Target, a proline dehydrogenase family protein from Burkholderiaceae: MLGETASSSRQAESMTRDYLELVQAFGAQQEPTELSIKLTALGLHLDEEACMKRVSSILRAATSHGISACIDMEDTRFTQQTLDAFSGLEAQGYPVGVALQAYLRRTDNDIVALQARASRMRICKGIYAEAAEHLVDGWTGPR

Starting antibody Fv: VH: QVQLQQSGAELVRPGTSVKVSCKASGYGITSNSVEWIKQRPGQGLEWIGVIDSNPGSTNYNEKFRVKATLTADKSSSTAYMQLSSLTSDDSAVYFCARGFDWYWGQGTLVTVSA VL: DIVMTQAAPSVPVTPGESVSISCRSSKSLVNSRGKIDLFWFLQRPGQSPQVLIYRVSNRLSGVPDRFSGSGSGTAFTLRISRVEAEDVGVYYCMQESEDPLTFGSGTRLEIK

Predicted complex (target, then binder):
Amino acid sequence: MLGETASSSRQAESMTRDYLELVQAFGAQQEPTELSIKLTALGLHLDEEACMKRVSSILRAATSHGISACIDMEDTRFTQQTLDAFSGLEAQGYPVGVALQAYLRRTDNDIVALQARASRMRICKGIYAEAAEHLVDGWTGPR
Amino acid sequence: QVQLQQSGAELVRPGTSVKVSCKASGYGITSNSVEWIKQRPGQGLEWIGVIDSNPGSTNYNEKFRVKATLTADKSSSTAYMQLSSLTSDDSAVYFCARGFDWYWGQGTLVTVSA
Amino acid sequence: DIVMTQAAPSVPVTPGESVSISCRSSKSLVNSRGKIDLFWFLQRPGQSPQVLIYRVSNRLSGVPDRFSGSGSGTAFTLRISRVEAEDVGVYYCMQESEDPLTFGSGTRLEIK
């Protein structure tokens, strides 16, 4: 499955090839969609420096094909690390946004921080099971 | 500029050991797996094994599991392969290569001679 | 272990002509995500191998478009159109589908 969490550098490298092929496929479309990237599939949890190099190569390819990209938010174990990685990519000038999970309590604060930097963001309904102390009271969906 | 610079040719006696180095420059060695490959003179290519330099995890071709030991030193950006109990069958050029895009080092000739 | 077979040990060619080099695997190289990590390498005389093609058909940056790869499952082909003198060497296929990684025996491209 594309975006499956990598358990080794070999798997993260193989997943990088998956994303590069997807960039080519999106570039062939008349109305290309946004490329969604999961950093744990590229080894964020294994070696952050290696992960950043892999995602940068994908973003360079996406840029050369005129494709926009978005860093997916996963479960709360990775929220801060994902935001830190996104900020680093954005600071290097890569054309990247980040997805946030609408039902997490921290998301309101993360939105404010991202708006202060004029970062591109997307607000999503989550699909991850999270402990109740992380969820907004009475989770009801978007906005 | 990416380079994989391997140590120089070795002339060694049977029954001894040799250690081949592979220094990465232009990128950090932890960024990719490092593959090791054997080529006997005029022959094809055999995969020896792979190392992830962080944390040092290895996987070997069973044919080489006893013969070869792969290690890496993150601080010097260098991977190593030690070959033990050398015989004439171990005479070959040994390559390191960066995983993902398979950028190869220049090769290290090992000659085992009485 | 997956056996990679290149049936032709050498292929003579006249410069400007096209050639095809075949490679077969002893089992399907399709991984759990439906991808095939099949590579083609060229080793020119006295040099290290270099990647030409990754994942069956993707040319590495800087590889001329006269090199193309195709295939699926267990049968793969490298095609070289308008062969040039610099294309002389031994061509290897390799699979990265499962450990141990295995190479074909090589096909030497020779100028007639």

The site centers on a helical stretch of the target presenting S9, R10, E13, S14, R17, D18 and E21, beside a patch around L46, D47 and K53. Antibody residues carry H: or L: for the heavy or light chain, target residues have no prefix, and numbering is sequential along each chain. All structures and outcomes here are computed predictions rather than measurements.

## Variant 1

H:G28L + H:G99S + H:F100L is predicted to weaken binding relative to the starting design, the first incumbent. The H:F100 ring lies against E13, T16 and R17, whereas leucine loses T16 and the backbone hydrogen bond to E13. Neither glycine replacement adds a firm contact. Leucine may cover the helix less well, though replacing glycines could also strain the loops.

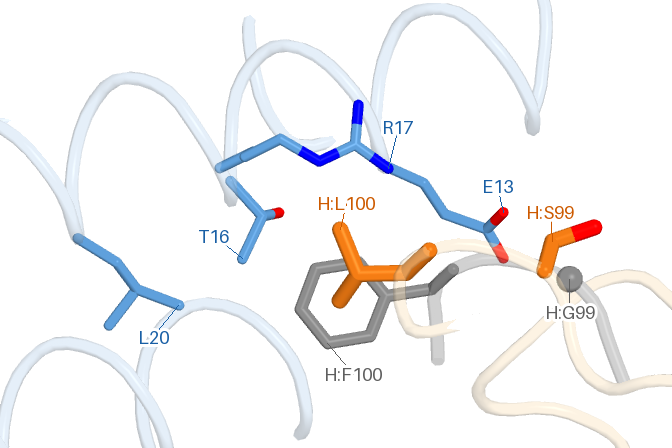
H:F100L and H:G99S beside E13, T16, R17 and L20, with old side chains gray, new ones orange and target residues blue. These views use one predicted model apiece and draw its polar contacts as dashes; some don't hold up in repeat predictions, and the text doesn't count them.

## Variant 2

With H:S31D + L:E96M, predicted affinity is essentially unchanged, and the incumbent stays. H:D31 turns a hydrogen bond with K53 into a salt bridge, while L:M96 still rests against R10 but cannot pair with R17. A gain and a loss may be cancelling.

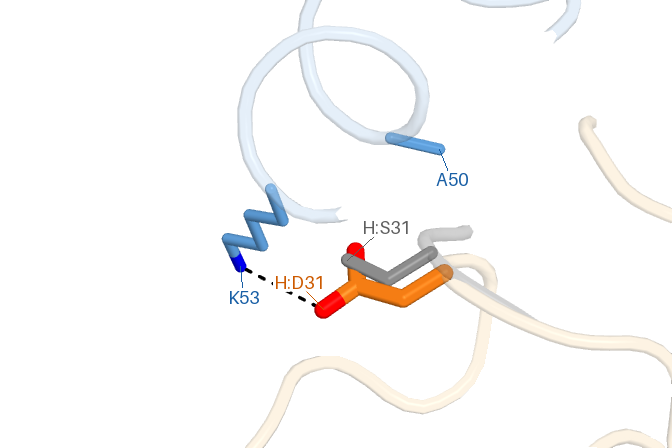
H:S31D beside A50 and K53.

## Variant 3

H:G28F + H:G99W + H:F100Y is strongly disfavored by the calculation. No reliable pose emerges, so contacts cannot explain the result. Large rings in place of glycines may crowd or reshape CDR-H1 and CDR-H3.

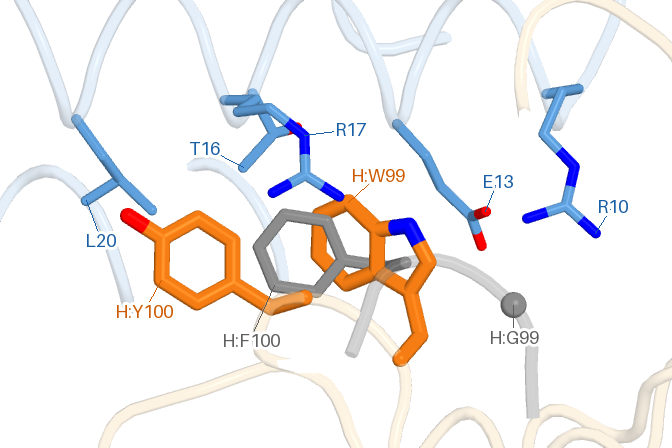
H:F100Y and H:G99W with R10, E13, T16, R17 and L20.

## Variant 4

H:V50I + H:N54S + L:R55K leaves predicted affinity about level and is not kept. Lysine preserves the CDR-L2 salt bridges to D18 and E21 but drops arginine's hydrogen bonds to S14. H:S54 loses the hydrogen bond to D47, and H:I50, like valine, only grazes R10. New salt bridges elsewhere, including H:K74 with E49, may compensate.

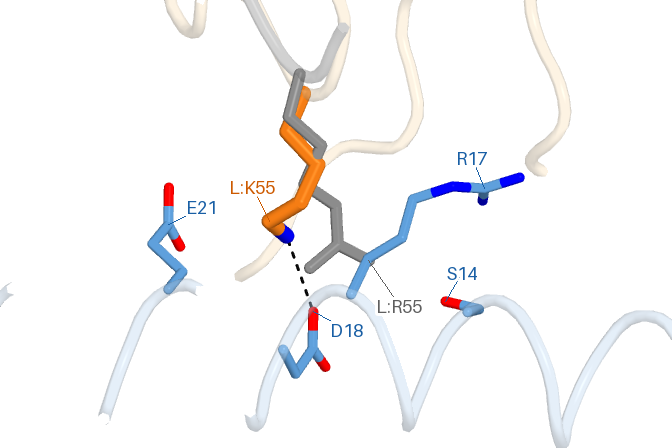
L:R55K among S14, R17, D18 and E21.

## Variant 5

For L:N58Y + L:E96R, predicted affinity falls. Tyrosine settles against E21, but the charge reversal in CDR-L3 removes the salt bridge to R17, and L:D37 loses its own bridge to that residue. Placing a positive charge near R10 and R17 is the likelier liability.

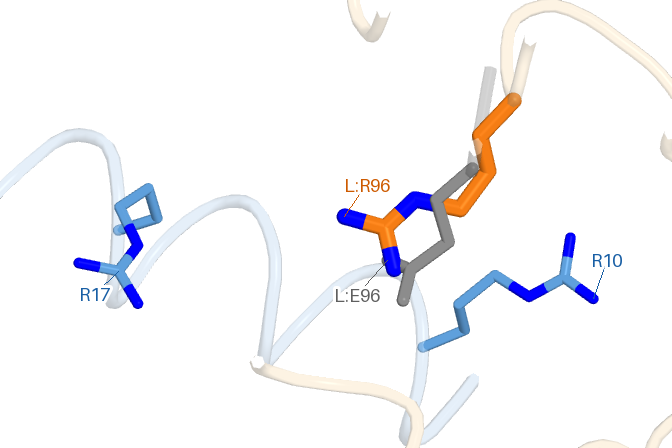
L:E96R with R10 and R17.

## Variant 6

H:S31D + L:N58Y is predicted to strengthen binding and becomes the incumbent. In CDR-H1, aspartate forms a salt bridge with K53 and keeps the backbone hydrogen bond to R54, despite the like charge of nearby E49. In CDR-L2, tyrosine lies against E21, which asparagine scarcely reaches. Their separate contributions are unknown, but each brings no net gain when paired with a replacement of L:E96, suggesting that this glutamate is worth keeping.

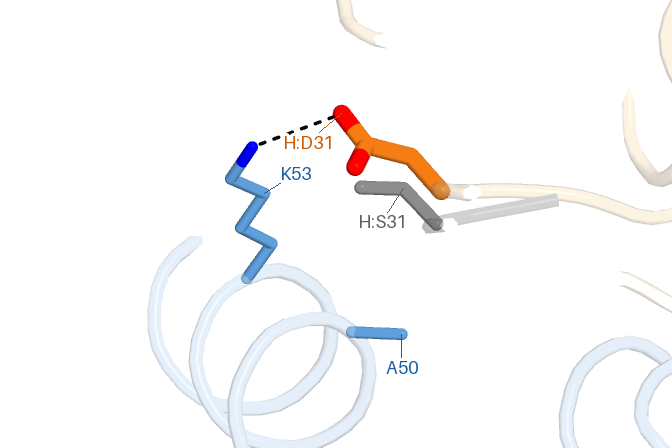
H:S31D near A50 and K53.

## Variant 7

H:N32L + H:E35S + L:Y54R is predicted to diminish binding sharply. H:L32 gains contact with E13, but H:S35 gives up the salt bridge to R10, which also loses packing from L:E96 and L:L101. The framework arginine L:R54 merely brushes R17 and L20. Disturbance around R10 and added positive charge near R17 are both plausible causes.

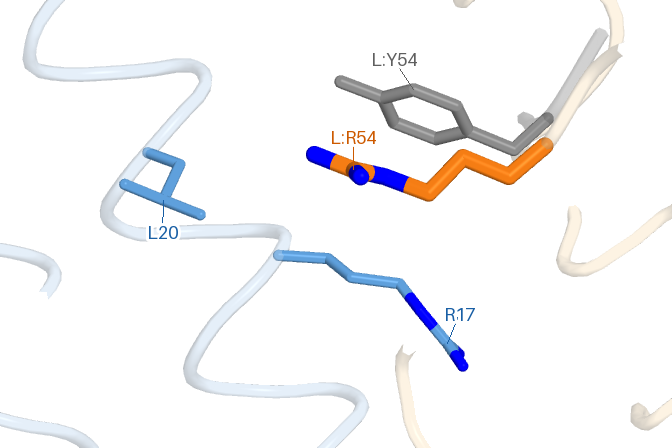
L:Y54R beside R17 and L20.

## Variant 8

With H:N54V + H:P55L + L:L101Y, predicted affinity rises, and all three changes join the incumbent. In CDR-H2, valine trades a hydrogen bond to the L46 backbone for packing against L46, retaining contact with D47, while H:L55 lightly reaches S7, S8 and L46. In CDR-L3, tyrosine replaces leucine's packing against R10 with a hydrogen bond. H:V50 now also lies against R10, while the H:E35 salt bridge disappears. Nonpolar contact at L46 and a polar partner for R10 could both help, but neither is isolated.

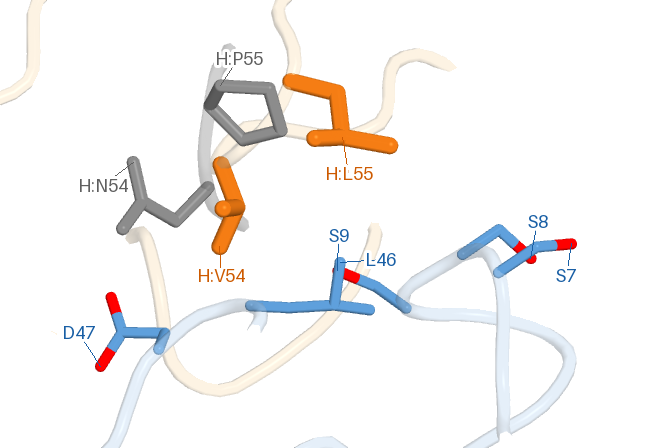
H:N54V and H:P55L with S7, S8, S9, L46 and D47.

## Variant 9

For H:D31N + L:E96P, predicted affinity falls steeply. Asparagine finds D47 and A50 but abandons the K53 salt bridge. Proline removes the bridge to R17, and H:F100 loses packing against R17 and L20. Lost charge pairing probably matters, and proline may also distort CDR-L3.

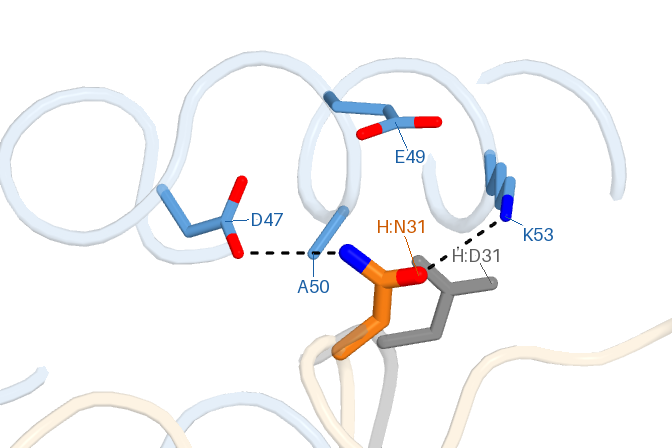
H:D31N among D47, E49, A50 and K53.

## Variant 10

The calculation strongly disfavors H:S33D + L:Y58F. H:S33 hydrogen-bonds to E13 through backbone and side chain. Aspartate bonds to S9 instead and sets a negative charge beside E13, while H:D52 loses its hold on S9. Phenylalanine preserves tyrosine's contacts with E21 and Q24, so suspicion falls mainly on the aspartate.

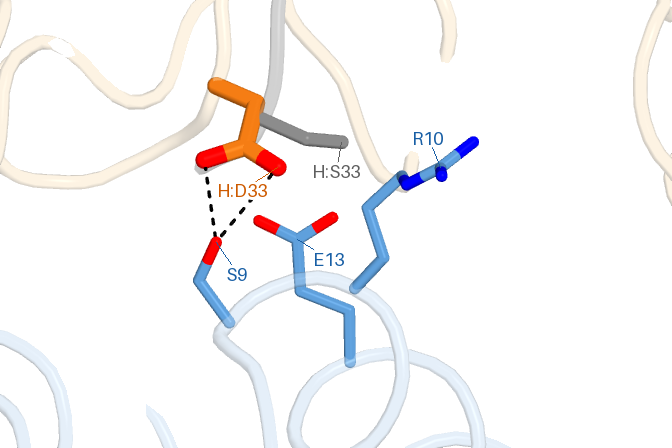
H:S33D with S9, R10 and E13.

## Variant 11

H:D52L + L:F39L is predicted to weaken binding greatly. H:D52 hydrogen-bonds to the backbone and side chain of S9, which a leucine side chain cannot do, and H:L52 leans on R10 instead. In CDR-L1, losing the ring removes contact with R17. Either loss could account for the drop.

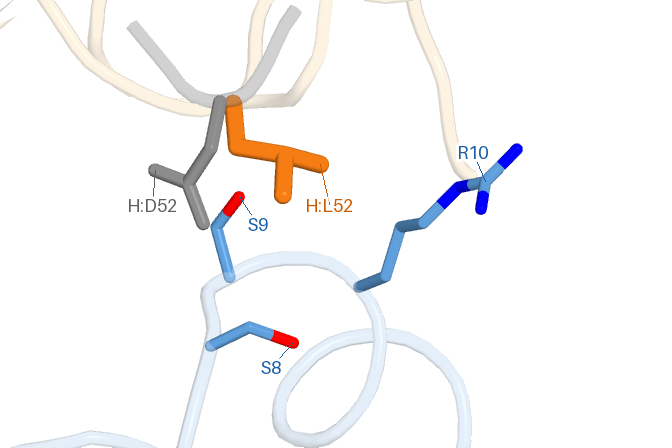
H:D52L beside S8, S9 and R10.

## Variant 12

L:D37E + L:E96A + L:E98Q is predicted to diminish binding. The longer L:E37 still pairs with R17, and neither L:E98 nor L:Q98 holds a lasting target contact. The clearest loss is the salt bridge from L:E96 to R17, again suggesting a need for that acid.

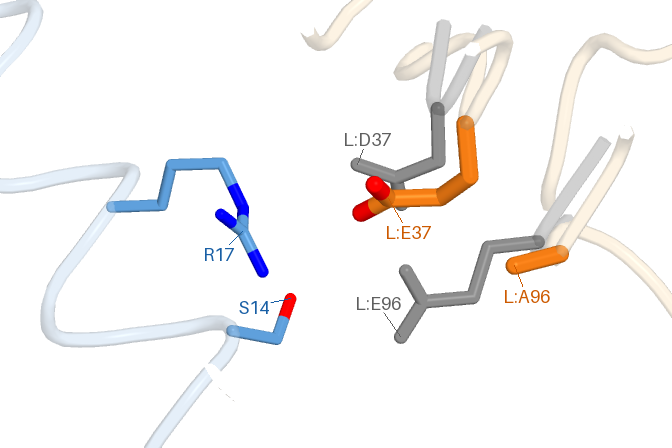
L:D37E and L:E96A with S14 and R17.

## Variant 13

With H:N32S + H:L55W, predicted affinity falls sharply. Serine gains a hydrogen bond to E13 and tryptophan rests against L46, so the changed residues' own contacts do not explain the result. Elsewhere, H:V54 loses L46, H:F100 loses L20 and L:R55 loses the S14 backbone, perhaps because the bulky ring shifts the fit.

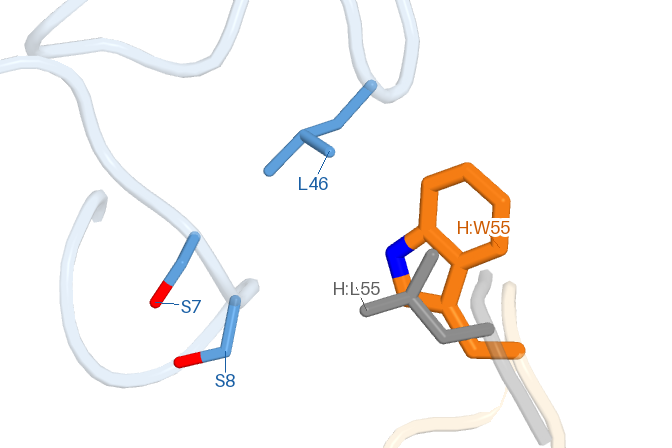
H:L55W beside S7, S8 and L46.

## Variant 14

H:V50F + L:F39W is heavily disfavored by the calculation. H:F50 contacts R10 as valine does, while L:W39 only skims R17, and the side-chain hydrogen bond from H:S33 to E13 disappears. The larger side chains may not fit around the target's arginines.

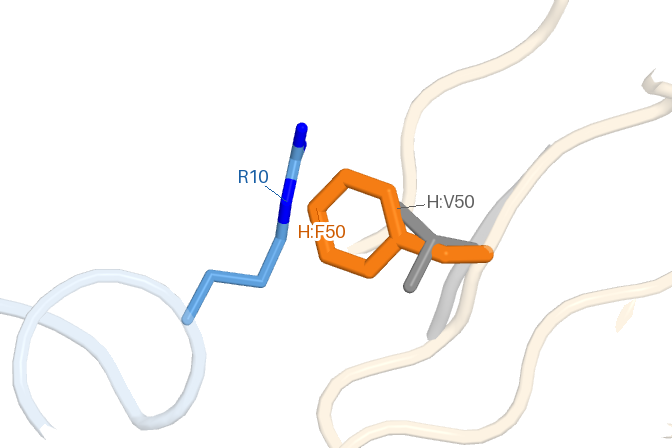
H:V50F beside R10.

## Variant 15

H:D52N + L:F39L + L:E96N is predicted to weaken binding severely. The changes alter the incumbent's partners for S9 and R17, but the modelled complex is too uncertain to show which contacts survive.

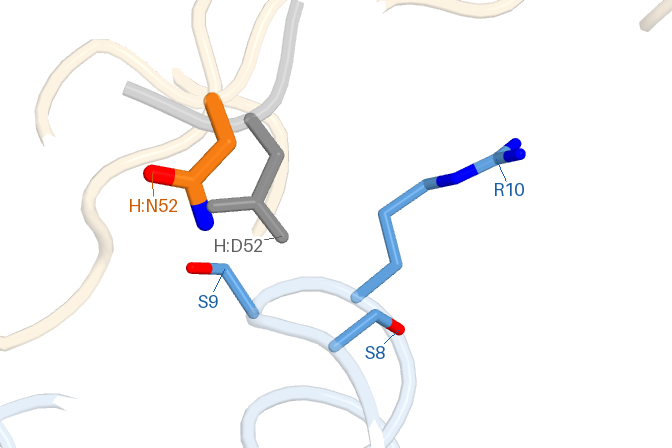
H:D52N with S8, S9 and R10, the variant superimposed on the incumbent's pose.

## The resulting design

Variant 8 is the best overall, carrying H:S31D + H:N54V + H:P55L + L:N58Y + L:L101Y. Its interface is confidently modelled, and its predicted affinity is far above that of the start.

Final sequence: VH: QVQLQQSGAELVRPGTSVKVSCKASGYGITDNSVEWIKQRPGQGLEWIGVIDSVLGSTNYNEKFRVKATLTADKSSSTAYMQLSSLTSDDSAVYFCARGFDWYWGQGTLVTVSA VL: DIVMTQAAPSVPVTPGESVSISCRSSKSLVNSRGKIDLFWFLQRPGQSPQVLIYRVSYRLSGVPDRFSGSGSGTAFTLRISRVEAEDVGVYYCMQESEDPYTFGSGTRLEIK

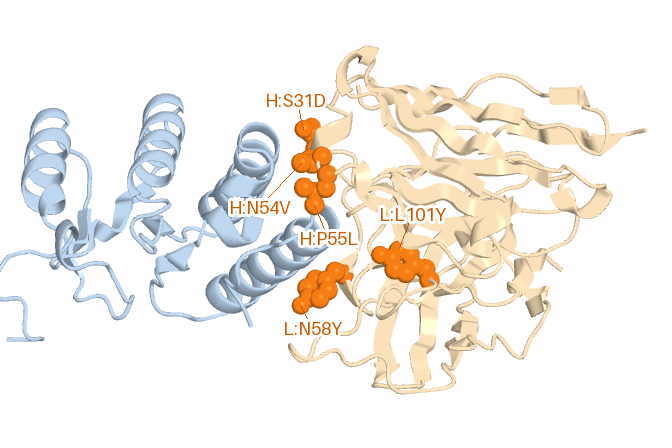
The final complex, with the target pale blue, the antibody pale orange and side chains that differ from the start as orange spheres.

The predictions favor a binder that matches the target's alternating charges. That means acids at L:D37 and L:E96 for R17, at L:D99 for R10 and at H:D31 for K53, with the bases L:R33, L:K35 and L:R55 facing D18 and E21. They also favor hydrogen bonding from a small, neutral H:S33 to E13, from H:D52 to S9 and from L:Y101 to R10. The preferred packing comes from rings along the helix (H:F100 and L:F39 at R17, L:Y58 at E21 and Q24) and from compact nonpolar side chains (H:V50 at R10, H:V54 at L46).

Because every variant combines changes, these assignments remain inferences. With that caveat, the predictions argue against removing R17's acidic or aromatic partners, placing like charges beside E13 or R17, replacing H:D52 or the glycines H:G28 and H:G99, and introducing larger aromatic side chains at H:V50, H:L55 or L:F39.